User: Much of this site on a YbaB/EbfC DNA-binding family protein from Pseudonocardia is greasy, yet it also has a strand edge whose backbone needs hydrogen-bond partners. How can a minibinder satisfy both?

The target is: MPAPDVPGTPDGTVERAARKPRARRRAEHPGPLTVNLTSTVEGEWTVEVLAGTRKIVTPTPVPATDVAAVSRSLPPAVAEAMMSALAEARRQQEERVAHLRAELDAAQRTLEQFRVD

The starting binder is: SEIDFDYDDFAERLYSDDDSTSEAVRDLLRYLRDALKTANDNDDDDNDSIIIVILSYYKEDGKEIIEIQIVITFPDGSTIILNIRFPIKDDDG

Backbone model:
Amino acid sequence: MPAPDVPGTPDGTVERAARKPRARRRAEHPGPLTVNLTSTVEGEWTVEVLAGTRKIVTPTPVPATDVAAVSRSLPPAVAEAMMSALAEARRQQEERVAHLRAELDAAQRTLEQFRVD
Amino acid sequence: SEIDFDYDDFAERLYSDDDSTSEAVRDLLRYLRDALKTANDNDDDDNDSIIIVILSYYKEDGKEIIEIQIVITFPDGSTIILNIRFPIKDDDG
């Protein structure tokens, strides 16, 4: 049984930092993680992700319900502003639908007026 | 803490099928929700995070734009910047 007294390991590597403090980072992304959530006027949301300045997710559609879920974890005043803006975007969509419906109805009535009596 | 985000795993899932891409995006949004919740919960053991919120309002091409920037700094010094940008008013024309 040879003398295993020759490990080059510095003692106390694990006892001091029992909280596994630095092995999980690997520090491979030195800049911030930036998440951009952008809505169109139609109420469609996209997400873009950057690590530092490097884009790692190009703009990708995401359901508005997932955006709303994120907003609920924000401070109340911000959450209320976001939910108000989401509701306004929905109202704008509903208004557009109503306008298109009215246009359709008007066109149908005009077509009916070409009925030769 | 539990707020690690594995960029390589996320990118790998993003390049797979359409279903896997949707899952990766949802995992990102869930990660953001959990990060915001953890940052707001100051009584966790070592999670003493700081949240800064900046609200901007401006016009661009006749549209009114709201931009909300949330900067989350975690106790280990890592940072997430969440930008939320949306129009709130149609132009007149």

Advisor: It lays its third strand along target L33 to S39, while its helices cover nearby hydrophobic side chains. All structures and outcomes here come from a prediction model, and real binding may differ. Each step is compared with the reference, the best design so far, and changes carry forward only if they come out ahead.

User: The first change is R to K at position 13, a helix 1 residue with no steady target contact. What happens?

Advisor: It comes out level in the prediction. The lysine also stays clear of the target, so the interface probably cannot tell them apart.

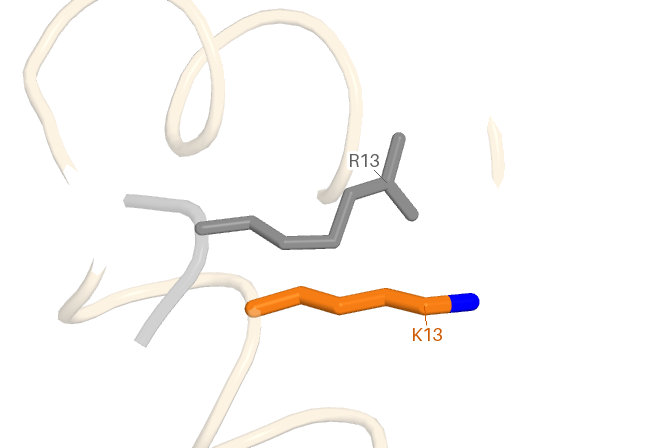
R to K at position 13, with the old side chain gray and the new one orange; target residues, blue in these close-ups, are too distant to appear. Only one of the repeated predictions is pictured each time, with dashes for its possible hydrogen bonds; the discussion ignores those that don't recur across predictions.

User: Next are D to N at position 4, V to T at 25 and L to R at 29. Loop residue D4 is free; in helix 2, V25 touches target V47 and V62, and L29 touches V62, D66 and V70.

Advisor: This set falls behind in the prediction. The binder shifts, T25 only grazes the target, and R29 replaces binder R26 in the salt bridge to target D66. That probably fails to repay the lost hydrophobic packing.

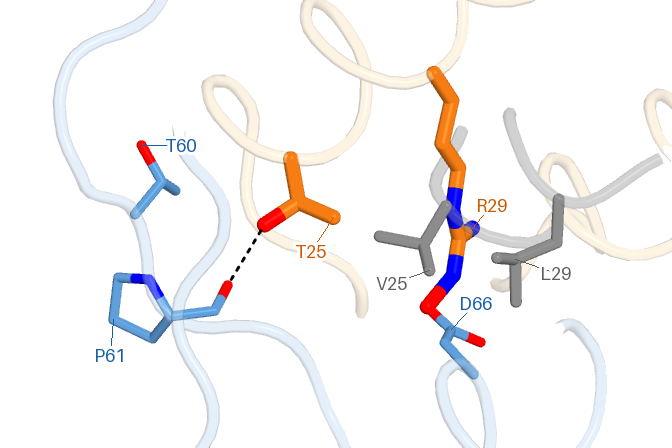
V to T at position 25 and L to R at 29, overlaid near target T60, P61 and D66.

User: What about L to K at position 32, where helix 2 rests on target V35?

Advisor: It comes out behind in the prediction. K32 finds no steady partner and the pose moves, suggesting that this greasy spot cannot accommodate a charge.

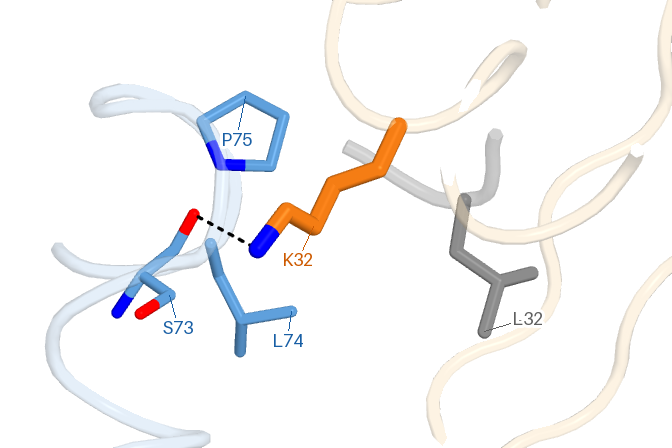
L to K at position 32, overlaid near target S73, L74 and P75.

User: And R to K at position 26, which forms that salt bridge with target D66?

Advisor: The prediction is essentially unchanged. K26 only brushes D66, so the bridge seems dispensable.

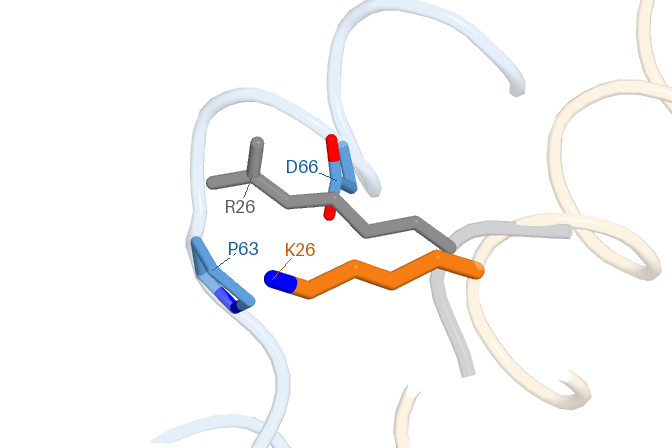
R to K at position 26, beside target P63 and D66.

User: Now take D to I at position 8, K to L at 37 and D to E at 76. Only K37, in helix 2, reaches the target, grazing S73.

Advisor: Together they come out behind in the prediction. L37 packs on target S73, I8 skims P30 and E76 stays free. These contacts do not explain the setback.

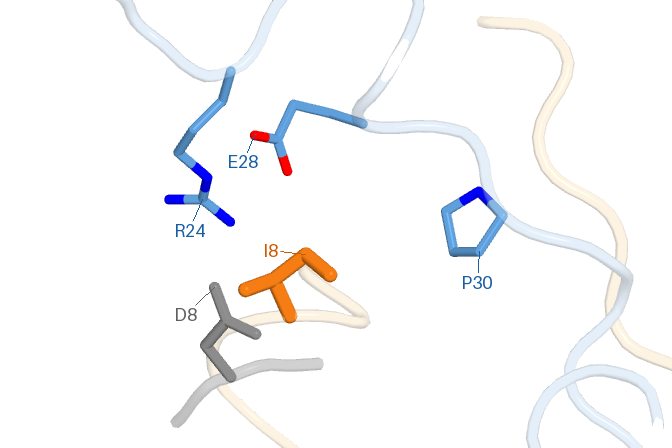
D to I at position 8, overlaid near target R24, E28 and P30.

User: How about L to K at position 29, I to K at 81 and I to V at 88? L29 covers the target's V62 patch; on strand 3, I81 touches target P32 and T34, and I88 grazes A85 and Q92.

Advisor: The prediction puts this far behind. The binder moves, and K29 and V88 have no steady contacts. K81 keeps its backbone bonds but loses target P32. Charging two hydrophobic positions is the likely cost.

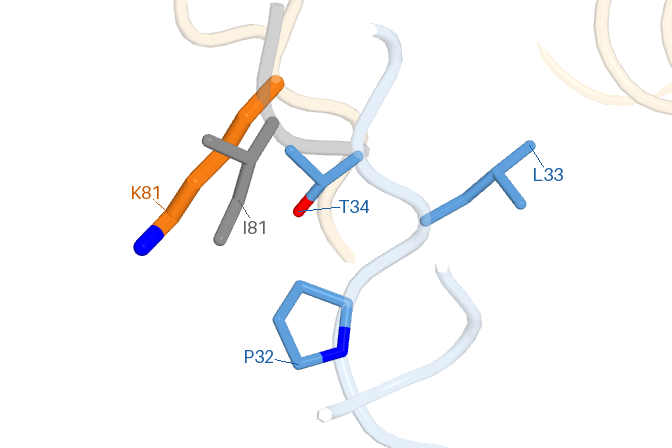
I to K at position 81, overlaid near target P32, L33 and T34.

User: Then come T to N at position 79, I to Y at 81 and D to T at 90. T79 and I81 pair with the target strand and touch its P32; loop residue D90 grazes target Q92.

Advisor: They come out level in the prediction. N79 and T90 lose their side-chain contacts, but the backbone pairing survives. Y81 still covers target P32 and T34, so a ring can apparently replace isoleucine.

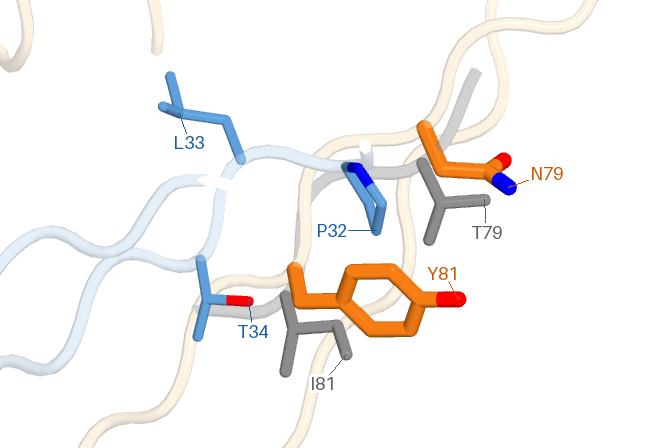
I to Y at position 81 and T to N at 79, beside target P32, L33 and T34.

User: What of D to E at position 6, R to E at 33 and D to E at 90? D6 is free, R33 in helix 2 skims target A69 and S73, and D90 skims Q92.

Advisor: The prediction barely moves. E33 skims the same residues and the other glutamates are free. Such light contact probably explains why a charge reversal is tolerated.

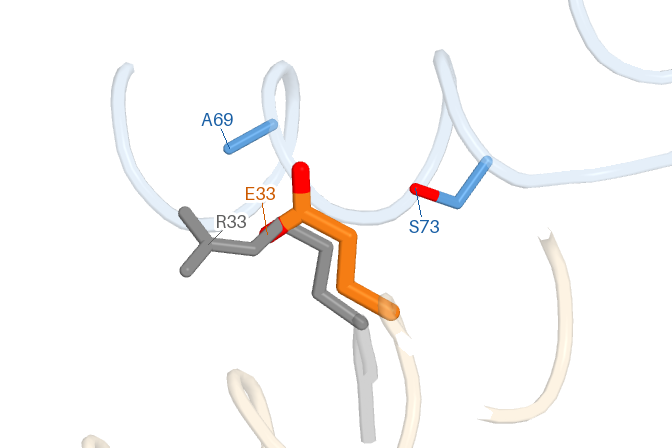
R to E at position 33, beside target A69 and S73.

User: Consider I to L at position 68, I to T at 80 and F to M at 86. I68, on strand 2, touches target V78; I80 grazes target L33, and F86 sits on W45 and A85.

Advisor: This version lands behind in the prediction. L68 and T80 keep their partners, M86 trades target A85 for M82, and binder K63 loses target V41. No single cause stands out.

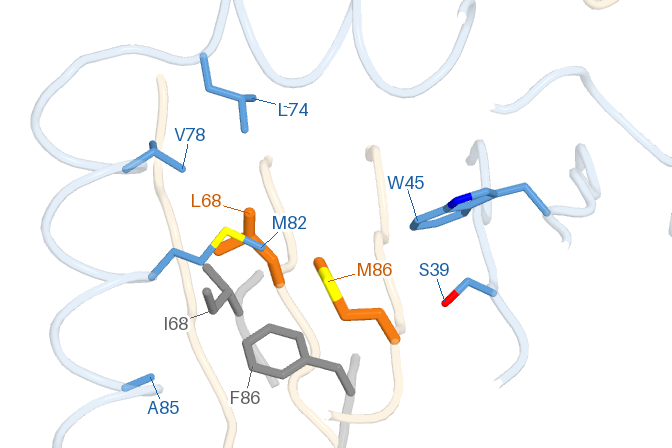
F to M at position 86 and I to L at 68, near target W45, V78, M82 and A85.

User: Next, L to M at position 36, T to V at 79 and L to Y at 82? L36, in helix 2, touches target S73 and L74; T79 touches P32, and L82, on strand 3, covers V35 and L37.

Advisor: These come out far behind in the prediction. V79 keeps its contacts, M36 slides toward target P75, and Y82 reaches target V70. The pose shifts, perhaps because tyrosine crowds a space suited to leucine.

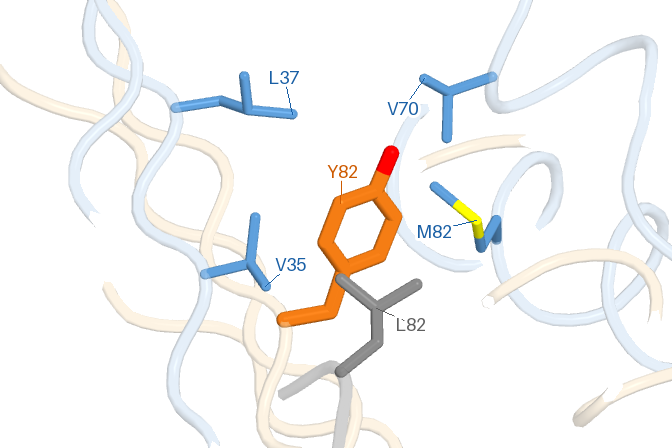
L to Y at position 82, among target V35, L37, V70 and M82.

User: And S to P at position 1, R to V at 33 and R to E at 85? S1 is free, R33 skims the target helix, and R85 makes backbone bonds to target L37 and S39.

Advisor: The prediction places them behind. The pose shifts, yet E85 keeps those bonds and V33 packs on target V70 and S73, leaving the cause unclear.

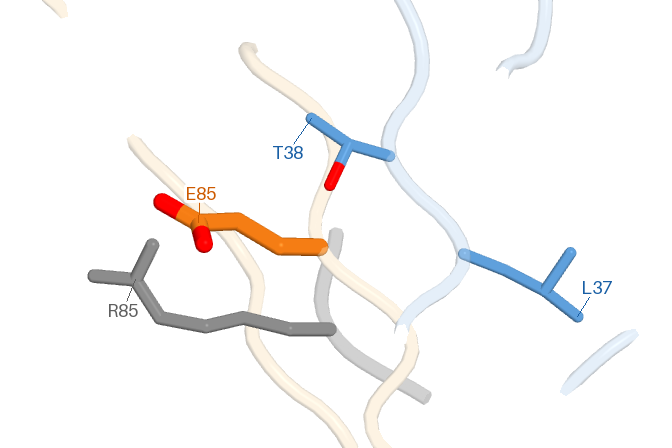
R to E at position 85, beside target L37 and T38.

User: What about L to F at position 29, D to A at 76 and L to K at 82? Loop residue D76 is free, while the leucines cover the target's V62 and V35 patches.

Advisor: The design comes out far behind in the prediction, and the model cannot place it reliably. A buried charge at 82 or excess bulk at 29 could be responsible.

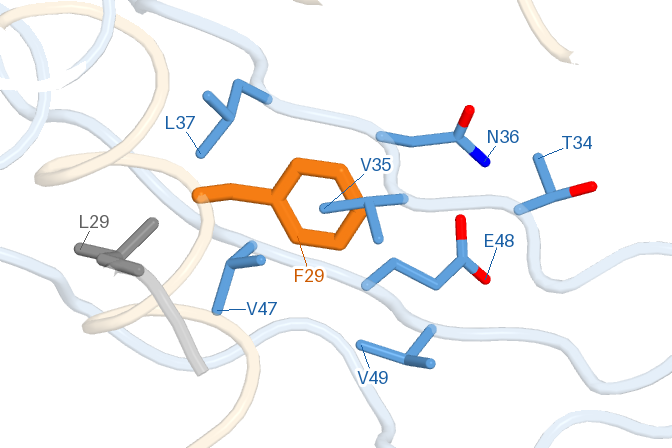
L to F at position 29, laid onto the reference pose near target V35, L37, V47 and V49.

User: Now take A to Y at position 11, T to I at 79 and P to Y at 87. A11, in helix 1, is free; T79 touches target P32, and P87, on strand 3, touches S39, T40 and V41.

Advisor: This comes out ahead in the prediction and becomes the reference. Y11 reaches target H29 and I56, while I79 and Y87 keep their predecessors' partners. As the pose adjusts, binder F10 meets target V49. Broader hydrophobic coverage may help, though no change can be credited alone.

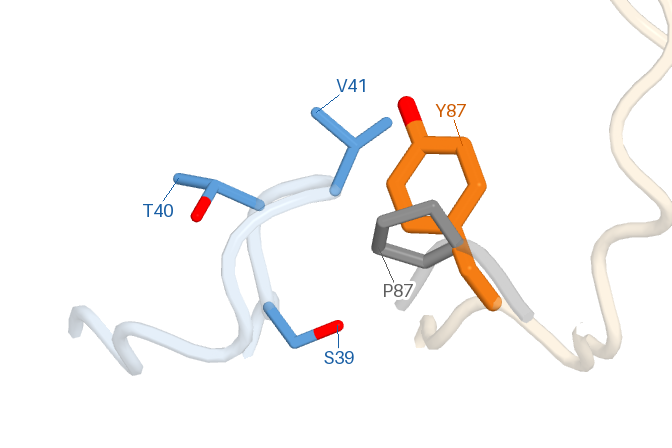
P to Y at position 87, beside target S39, T40 and V41.

User: How about Y to Q at position 7, L to F at 14 and N to L at 83? In helix 1, Y7 touches target H29 and L33, and L14 touches I56 and V57. On strand 3, N83 hydrogen-bonds to target N36.

Advisor: They fall far behind in the prediction. Q7 makes only glancing contact, F14 loses target I56, and L83 keeps the backbone pairing but cannot hydrogen-bond through its side chain. Any of these losses could contribute.

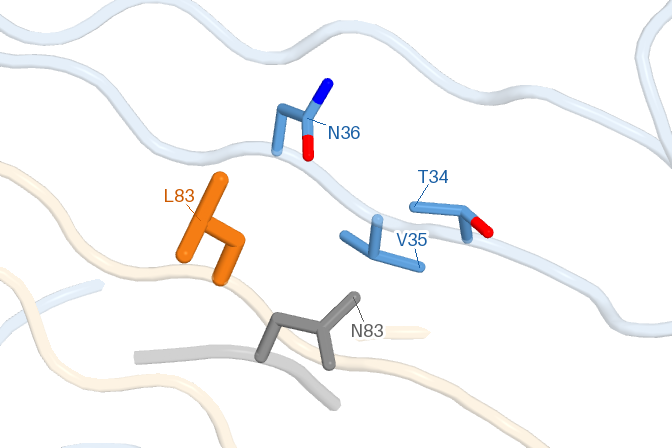
N to L at position 83, beside target T34, V35 and N36.

User: What of F to A at position 86, whose ring now touches target W45, A81, M82 and A85?

Advisor: Alanine comes out ahead in the prediction, giving a new reference. It touches only W45, but binder Y87 gains a backbone bond to target S39, and binder I88 settles on target A85. Removing the ring probably lets the strand lie closer.

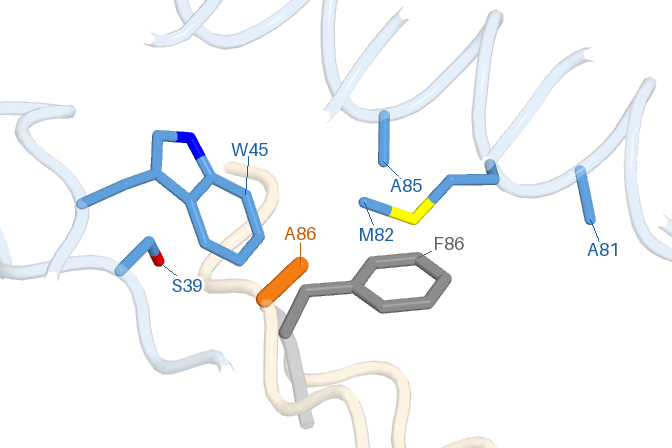
F to A at position 86, among target S39, W45, A81, M82 and A85.

User: And R to I at position 85, whose backbone pairs with target L37 and S39?

Advisor: It finishes level in the prediction. The pairing persists, suggesting that the backbone does the main work here, although binder Y87 moves from target T40 and V41 to T38.

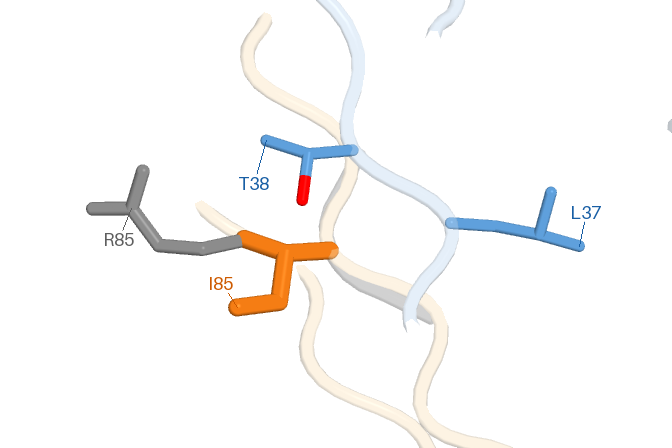
R to I at position 85, beside target L37 and T38.

User: What about Y to F at position 87, which touches target T40 and V41 and bonds to S39 through its backbone?

Advisor: Phenylalanine comes out behind in the prediction. It keeps S39 and V41 but loses T40. The hydroxyl seems useful, though it has no evident hydrogen-bond partner on the target.

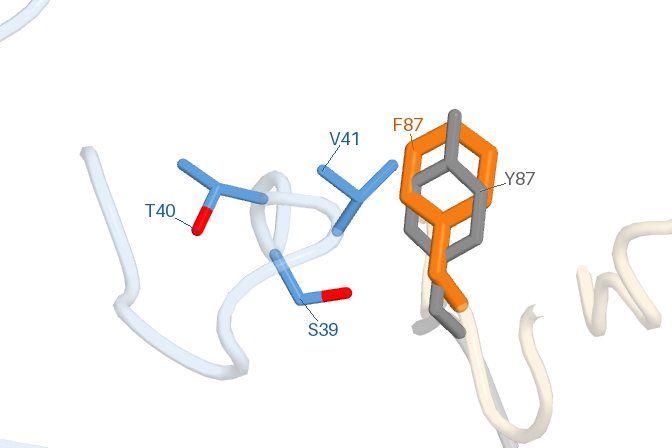
Y to F at position 87, beside target S39, T40 and V41.

User: And L to F at position 36, which rests on target S73 and L74?

Advisor: The prediction puts it behind, even though F36 keeps both and adds target V70. The rigid ring may fit less comfortably than leucine.

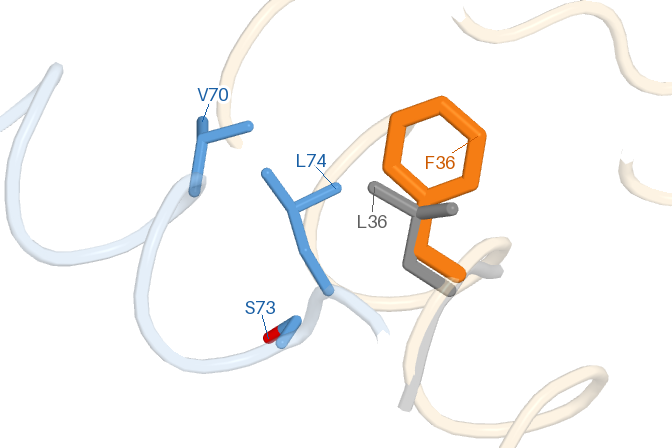
L to F at position 36, against target V70, S73 and L74.

User: How about T to D at position 21, where helix 2 grazes target V57?

Advisor: It comes out level in the prediction. D21 only brushes target V57 and T60, so it is probably exposed enough to carry a charge.

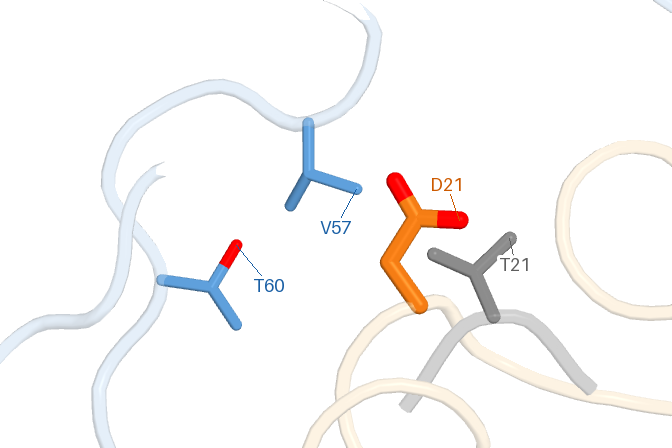
T to D at position 21, beside target V57 and T60.

User: Which design is best overall, and what does this target want?

Advisor: The best carries Y11, I79, A86 and Y87. It comes out far ahead of the start in the prediction, with a confidently modelled interface.

Its sequence is: SEIDFDYDDFYERLYSDDDSTSEAVRDLLRYLRDALKTANDNDDDDNDSIIIVILSYYKEDGKEIIEIQIVITFPDGSIIILNIRAYIKDDDG

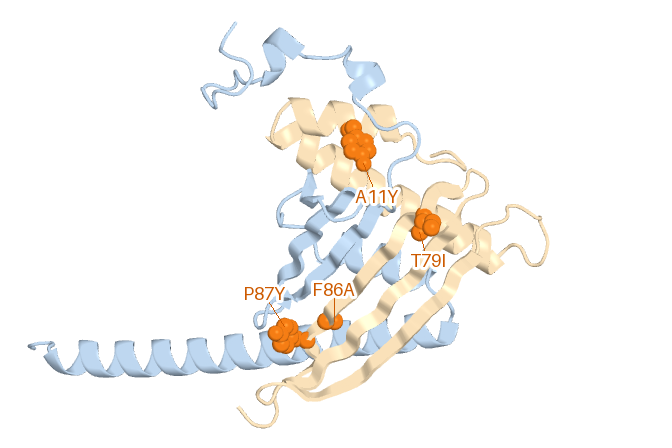
The final complex, with the target pale blue, the binder pale orange and the changed side chains as orange spheres.

The predictions favor a binder strand, positions 79 to 87, paired with target L33 to S39. It works best with small alanine at 86 against target W45, and tyrosine at 87 over target T40 and V41. On evidence from grouped changes, it also suits hydrophobic residues at 79 and 81, leucine at 82, and asparagine at 83 facing target N36.

In helix 2, the predictions favor leucine at 32 and 36, on target V35 and L74, and probably at 29. Helix 1 appears to help through Y7, Y11 and L14, covering target L33, I56 and V57. Binder positions 13, 21, 26 and 85 tolerate the individual swaps tried. The things to avoid are charges in the hydrophobic contact zone and phenylalanine at 36 or 86, where touching more of the target does not give a better predicted fit.